A tryptophan on a helix near the start of the target sequence is the most distinctive residue of this site, a broad aromatic surface with phenylalanines and a tyrosine further along. The target is the MO25-like protein At5g47540 from flowering plants (possibly just one domain of it), and the binder is a nanobody. All structures and binding effects here are computed predictions, not measurements.

Target sequence: IRLLVWFQFFTEYNSKLLESSNYITRRQAVKLLADMLLDRSNSAVMTRYVSSRDNLRILMNLLRESSKSIQIEAFHVFKLFAANHNKPPDIVSILIANRSKLLRLFADFKTDKEDEQFEADKAQVIKEIAALEPKDIK

Starting nanobody: QVQLVETGGGLVQPGGSLKLSCAASGSISSIIGMGWYRQAPGKQRELVATMFGNGIVLSEDSVKGRFTISRDNAKNTVYLQMNSLKPEDTAVYYCNALSFLRPGGGYWGQGTQVTVSS

Modelled complex:
Amino acid sequence: IRLLVWFQFFTEYNSKLLESSNYITRRQAVKLLADMLLDRSNSAVMTRYVSSRDNLRILMNLLRESSKSIQIEAFHVFKLFAANHNKPPDIVSILIANRSKLLRLFADFKTDKEDEQFEADKAQVIKEIAALEPKDIK
Amino acid sequence: QVQLVETGGGLVQPGGSLKLSCAASGSISSIIGMGWYRQAPGKQRELVATMFGNGIVLSEDSVKGRFTISRDNAKNTVYLQMNSLKPEDTAVYYCNALSFLRPGGGYWGQGTQVTVSS
Repeated sequence: IRLLVWFQFFTEYNSKLLESSNYITRRQAVKLLADMLLDRSNSAVMTRYVSSRDNLRILMNLLRESSKSIQIEAFHVFKLFAANHNKPPDIVSILIANRSKLLRLFADFKTDKEDEQFEADKAQVIKEIAALEPKDIK
Repeated sequence: QVQLVETGGGLVQPGGSLKLSCAASGSISSIIGMGWYRQAPGKQRELVATMFGNGIVLSEDSVKGRFTISRDNAKNTVYLQMNSLKPEDTAVYYCNALSFLRPGGGYWGQGTQVTVSS
């Protein structure tokens, strides 16, 4: 029952805010999502979030947006998928299938301003994605 | 800890209006949004509307244009103005204070019955 509330919440959040045709709505929604999931006190919700293939699909679409603001916030959420050491098999499969696209996207991804932490996070994500192997799907 | 006090339910005729109120008290700094869910008999609990701290509103399509969520920050209170009520709006309405510090969606009120019937 409480699990159903979180599932319903993110289903609606995804379809109505993150996939909105309104740019301002999408930008505000991805920023809020990043803030919510990066708060360390929210680890239980974050763990459930990064186990969902639907959530991953949406974040990968947001990473391809032309808006730098949306891309940066989508990256902050995406790095949680990459850092999950207990990735479900379907998550691993999706990441491997898109590995070349993701690595090219991150190689071209820069901020307007030097940000040491952002570059460290990006390097770690690249390392995690590059290291995935088909045997990790099991 | 967060306490939620809901008021405003009741019996109304189709086409009528009600205004629900939910006041939050306690350790409210962890609340990232407040809003309403509803549960009709034999159905799953569903989102009605939530307002986040940055002003974004998330609402179900079937209530858009009829229900309006609003907030009084000085009172830590959220309101749901329900207009043009229909029999299918009959449900127990639960206030929710969204907080990731708690499993299950944060904090919940006890619920208030809304019945739309002639």

Numbering runs sequentially along each chain, without an antibody scheme. In the starting model, the binder's CDR2 lays F52, I56 and L58 over a helical surface that includes target F9, Y13 and L17. In CDR3, L98 and F100 meet target W6, and L101 rests on target S41. I32 of CDR1 touches target M36, while framework residues reach target V5 and E12.

Each mutant is built on, and compared with, the best design so far, which I call the template. Changes always refer to the binder.

## Mutant 1: F100I

F100I is expected to reduce affinity sharply. In the template, this CDR3 ring nestles among target W6, M36, N42 and V45, whereas the mutant cannot be placed reliably on the target. Isoleucine is also hydrophobic, but it is shorter and branches next to the backbone, so it probably cannot fill the space a flat ring does.

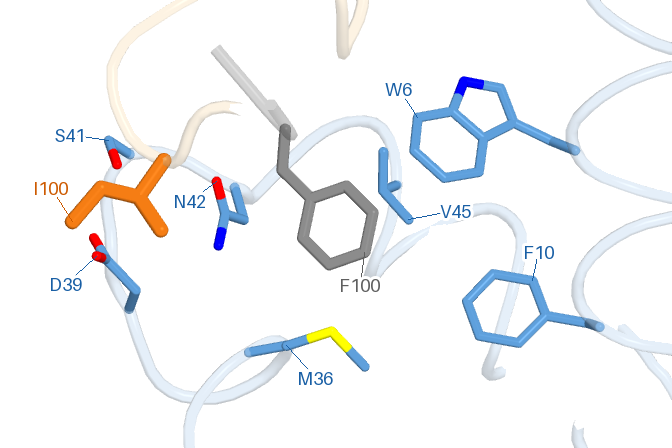
F100I overlaid on the template's pose near target W6, M36, N42 and V45, with the old side chain gray, the new one orange and target residues blue. Each close-up shows one of several predicted models, with close polar atoms joined by dashes; some don't hold up in repeat predictions, and the text doesn't count them.

## Mutant 2: I56W and S99P

With I56W and S99P together, predicted binding is much weaker. I56 in CDR2 sits against target L17 and Q28, while S99 in CDR3 only grazes target W6. The mutant has no dependable pose. Tryptophan may be too bulky for its spot, or proline may distort CDR3, and the pair cannot tell us which.

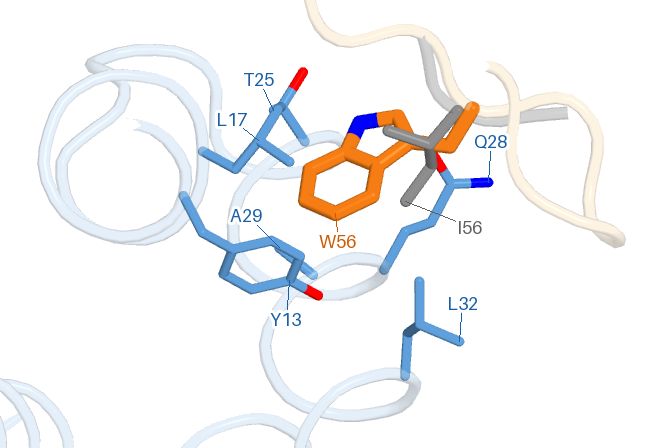
I56W overlaid on the template's pose, beside target L17, Q28 and A29.

## Mutant 3: F100Y and G105P

Pairing F100Y with G105P gives a large drop in predicted affinity, and the binder's position becomes uncertain. Tyrosine keeps the ring but adds a hydroxyl, which could be costly to bury near target M36 and V45. G105 only skims target W6, yet proline there restricts the CDR3 backbone. Either change could be responsible.

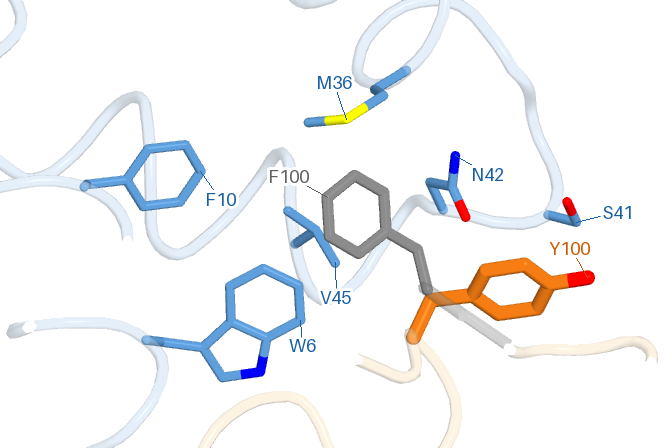
F100Y with target W6, F10, M36, N42 and V45.

## Mutant 4: F100I and G106I

Predicted binding is far weaker for F100I plus G106I. The ring that met target W6 and M36 is gone, a CDR3 glycine at the fringe of W6 becomes bulky, and no convincing complex emerges. F100I does similar damage alone, so all we learn about G106I is that it offers no rescue.

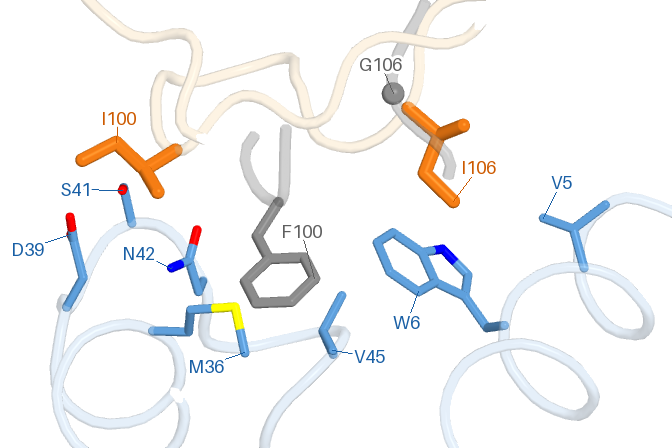
F100I and G106I overlaid on the template's pose, near target V5, W6, M36 and V45.

## Mutant 5: F52M and P103A

The combination of F52M and P103A is expected to reduce affinity. F52 in CDR2 lies among target F9, Y13 and L32, while P103 in CDR3 lightly brushes target R2 and W6. The mutant's pose is too uncertain to read. Methionine trades a rigid ring for a flexible chain and alanine may loosen the loop, so both are plausible causes.

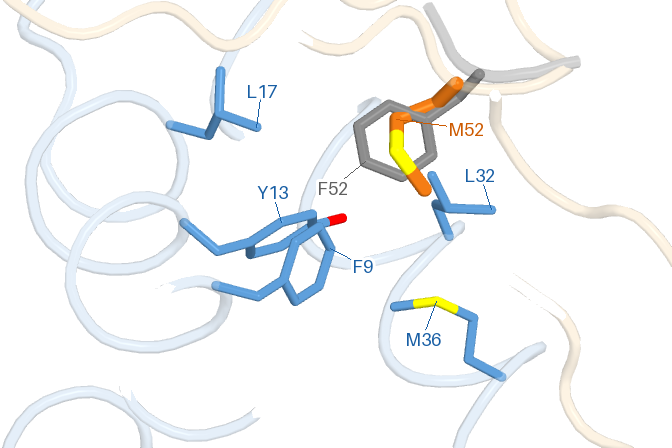
F52M with target F9, Y13 and L32.

## Mutant 6: I56T

On its own, I56T makes predicted binding much weaker. Threonine keeps isoleucine's branching but is smaller and polar, and the model no longer settles on a binding mode. The likely lesson is that the spot beside target L17 and Q28 needs enough hydrocarbon to cover it.

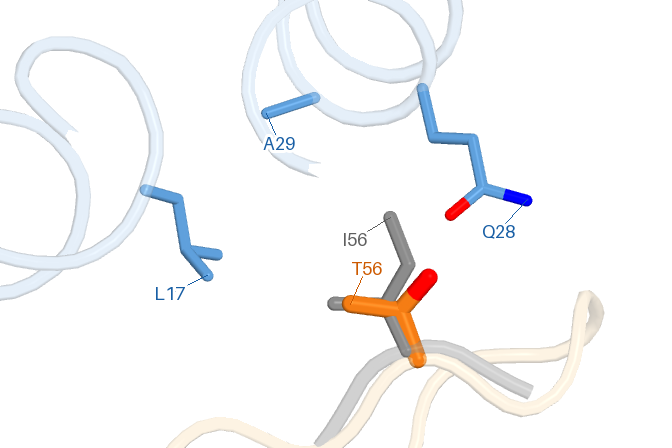
I56T overlaid on the template's pose, next to target L17, Q28 and A29.

## Mutant 7: F52L and F100I

F52L with F100I is expected to reduce affinity greatly. The binder gives up the ring facing target F9 and Y13 as well as the one facing target W6 and M36, and no trustworthy pose remains. Since F100I is enough to explain this, leucine at 52 cannot be judged separately.

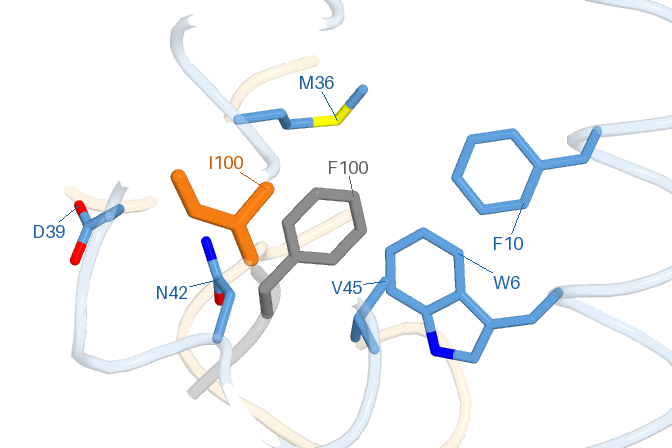
F100I with target W6, F10, M36 and V45.

## Mutant 8: S99A and F100Y

Predicted binding is weaker when S99A accompanies F100Y, again without a reliable placement. S99A removes a hydroxyl at the edge of target W6, and F100Y adds one to the ring beside target M36 and V45. Both tyrosine mutants fall below the template, which casts suspicion on that hydroxyl, although each carries a second change.

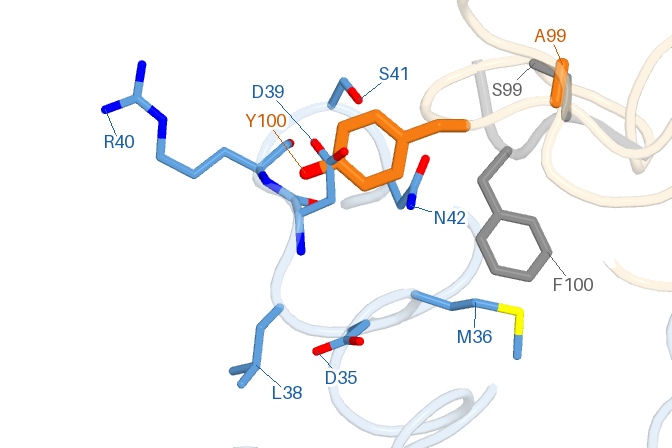
F100Y and S99A overlaid on the template's pose, near target M36, D39, S41 and N42.

## Mutant 9: L98K

L98K causes a steep fall in predicted affinity. The CDR3 leucine leans on target W6 and F9, but with lysine the model finds no pose it can trust. Lysine can sometimes pair favorably with aromatic rings. Here, the cost of stripping water from its charge probably outweighs any such benefit.

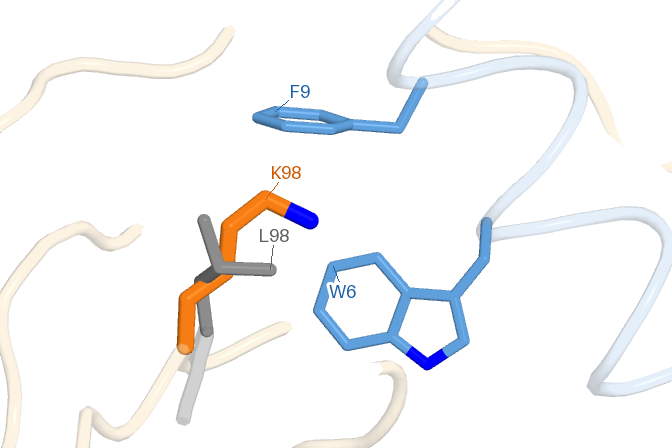
L98K overlaid on the template's pose, beside target W6 and F9.

## Mutant 10: I56L and R102V

Together, I56L and R102V are expected to enhance affinity greatly. L56 keeps the contacts with target L17 and Q28 and also reaches target A29. In CDR3, V102 only grazes target W6, as the arginine did. Elsewhere, binder F100 picks up target F10, while framework Y37 and W108 lose target V5.

Leucine branches further from the backbone than isoleucine, which may let it seat better against the helices. Removing arginine might also help, by easing repulsion from target R2 or altering the loop. Neither change is tested alone, so the credit stays with the pair, and this mutant becomes the template.

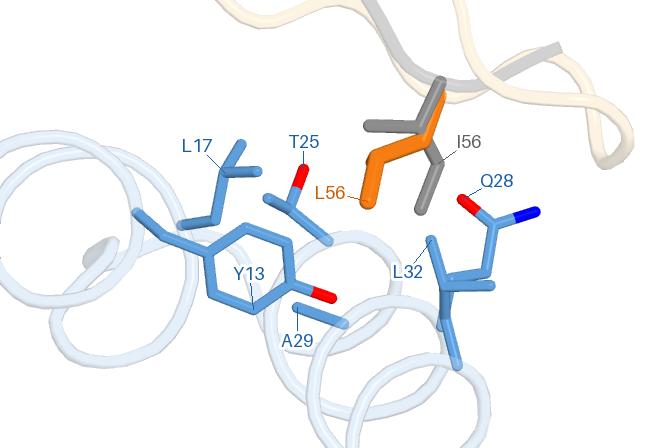
I56L with target L17, T25, Q28 and A29.

## Mutant 11: P103L

P103L leaves predicted binding weaker than in the new template. Proline now rests against target R2, and leucine does the same, but binder F100 loses its contact with target F10. Proline may therefore help by holding CDR3 in a shape that seats the ring well.

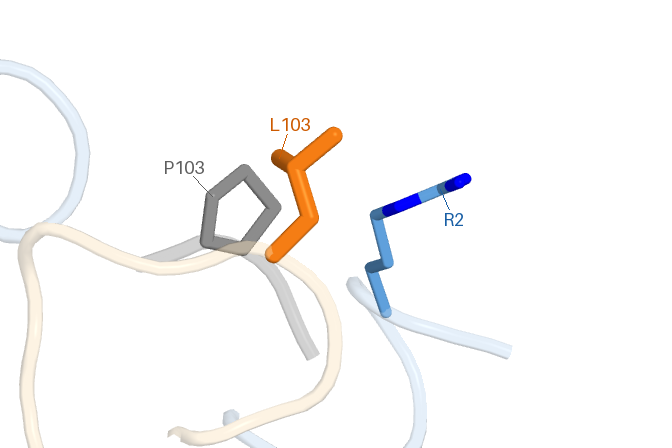
P103L beside target R2.

## Mutant 12: I32F and L58I

Making I32F and L58I at once is expected to reduce affinity. In CDR1, F32 keeps target M36 and adds target W6. In CDR2, I58 retains target E12, Y13, K16 and L17 but loses F9. The new ring might crowd CDR3, or isoleucine might fit the helix less well. Either way, a gained aromatic contact does not guarantee a better prediction.

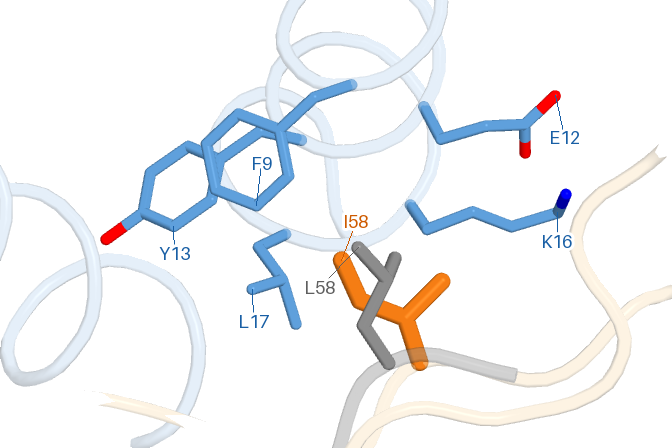
L58I with target F9, E12, Y13, K16 and L17.

## Mutant 13: V102I

V102I leaves predicted binding essentially unchanged. Valine makes only glancing contact with target W6, and isoleucine has no consistent partner, although binder W108 regains target V5. This side chain seems to contribute little directly, and the template keeps valine.

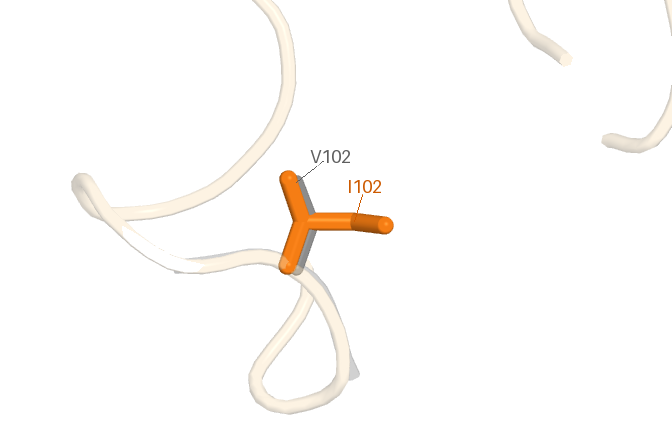
V102I, with no target residue close enough to be drawn.

## Mutant 14: F100I and G106P

For F100I combined with G106P, predicted binding is weaker. This time there is a pose to inspect. F100 sits among target W6, F10, M36, N42 and V45, whereas I100 leaves that pocket, touches target D39 and makes a backbone hydrogen bond to target S41. Position 106 has no steady contact before or after.

Binder L101 also loses target S41 and P103 loses target R2, while Y37 regains target V5. Proline may contribute to this rearrangement, but the result fits the idea that isoleucine cannot stand in for the ring.

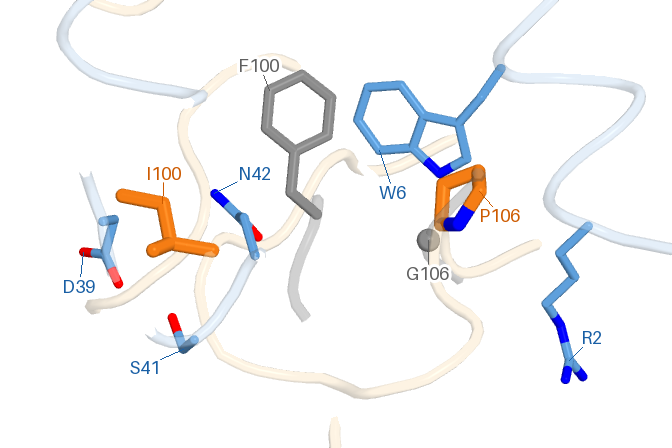
F100I and G106P near target R2, W6, D39, S41 and N42, with the template overlaid on the mutant's pose.

## Mutant 15: N54R

A large loss of affinity is predicted for N54R. The CDR2 asparagine lightly touches target Q28 and L32, and arginine keeps only the faint Q28 contact. Binder F100 loses target F10, while framework Q44 and W108 gain target L4 and V5. These shifts suggest that the binder tilts, perhaps to accommodate the long charged side chain, but they do not fully explain so big an effect.

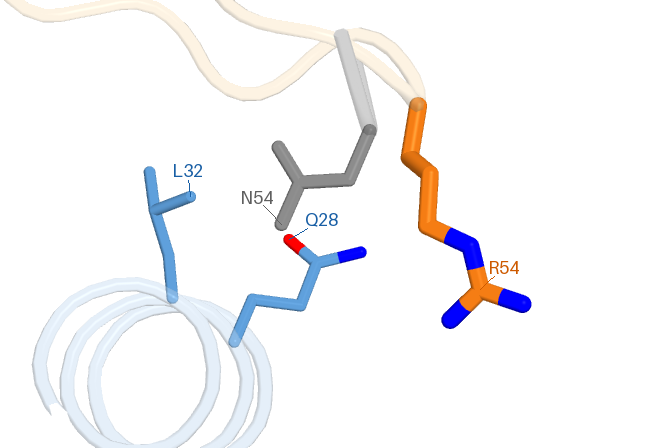
N54R with target Q28 and L32.

## Mutant 16: F52H and G104F

F52H plus G104F is expected to reduce affinity severely, and the complex cannot be modelled with confidence. Histidine puts a smaller, polar ring where phenylalanine met target F9, Y13 and L32. G104 in CDR3 lies at the edge of target R2 and V5, where a large ring could clash or bend the loop. The two effects cannot be separated.

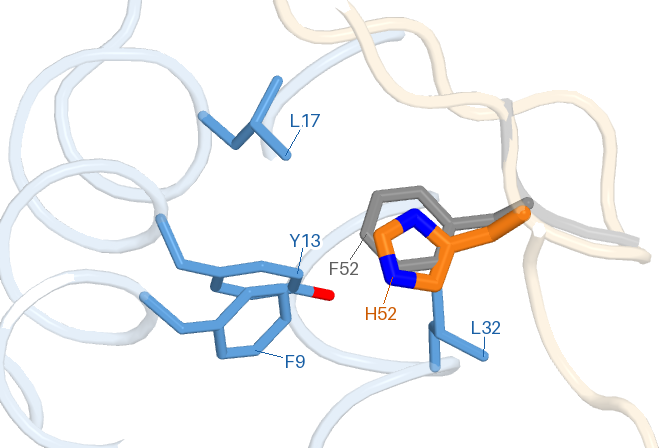
F52H overlaid on the template's pose, among target F9, Y13 and L32.

## Mutant 17: L101R

With L101R, predicted binding is stronger. Leucine simply rests on target S41, whereas arginine keeps that contact and forms a salt bridge with target D39. Binder W108 also regains target V5. This CDR3 position faces a polar loop, so the charge probably pays off because it has an acidic partner within reach. The change is carried forward.

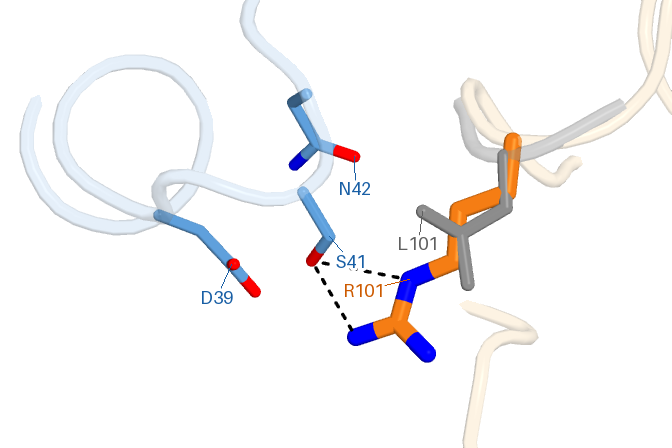
L101R with target D39, S41 and N42.

## What this target wants from a binder

The best design overall carries I56L, L101R and R102V. Its predicted binding is much stronger than that of the starting nanobody, though the modelled interface is only moderately confident.

Final nanobody: QVQLVETGGGLVQPGGSLKLSCAASGSISSIIGMGWYRQAPGKQRELVATMFGNGLVLSEDSVKGRFTISRDNAKNTVYLQMNSLKPEDTAVYYCNALSFRVPGGGYWGQGTQVTVSS

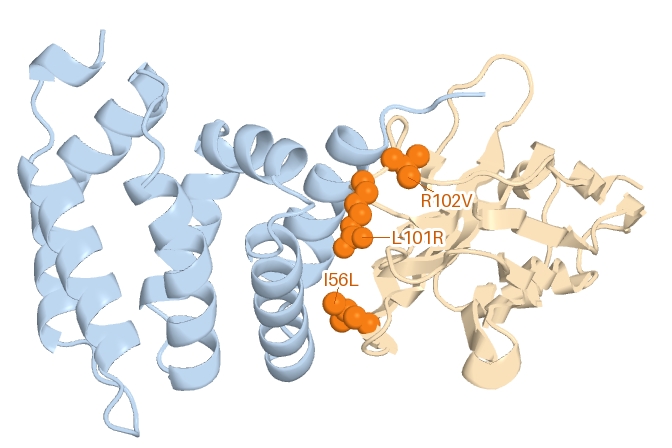
The whole final complex, with the target pale blue, the binder pale orange and the side chains that differ from the start as orange spheres.

The predictions favor a hydrophobic core with a charge pair at its rim. In CDR3, they favor phenylalanine at 100, which ends up among target W6, F9, F10, M36, N42 and V45, and leucine at 98 against target F9. Arginine at 101 suits target D39. Proline is preferred over leucine at 103, and valine or isoleucine serves equally at 102.

In CDR2, the favored design has leucine at 56 against target L17, T25, Q28 and A29, a choice tested only alongside R102V. It keeps F52 against target F9, Y13 and L32, and L58 along target E12, Y13, K16 and L17. I32 of CDR1 stays on target M36. The case for these last three is less direct, since each was only replaced together with another residue.

The predictions argue against isoleucine at 100, threonine at 56, lysine at 98 and arginine at 54. Tyrosine at 100 and replacements for the CDR3 glycines also fare poorly, though only in combinations. Finally, binder E60 sits close to target E12 in the final model, a possible repulsion that none of these mutants tests.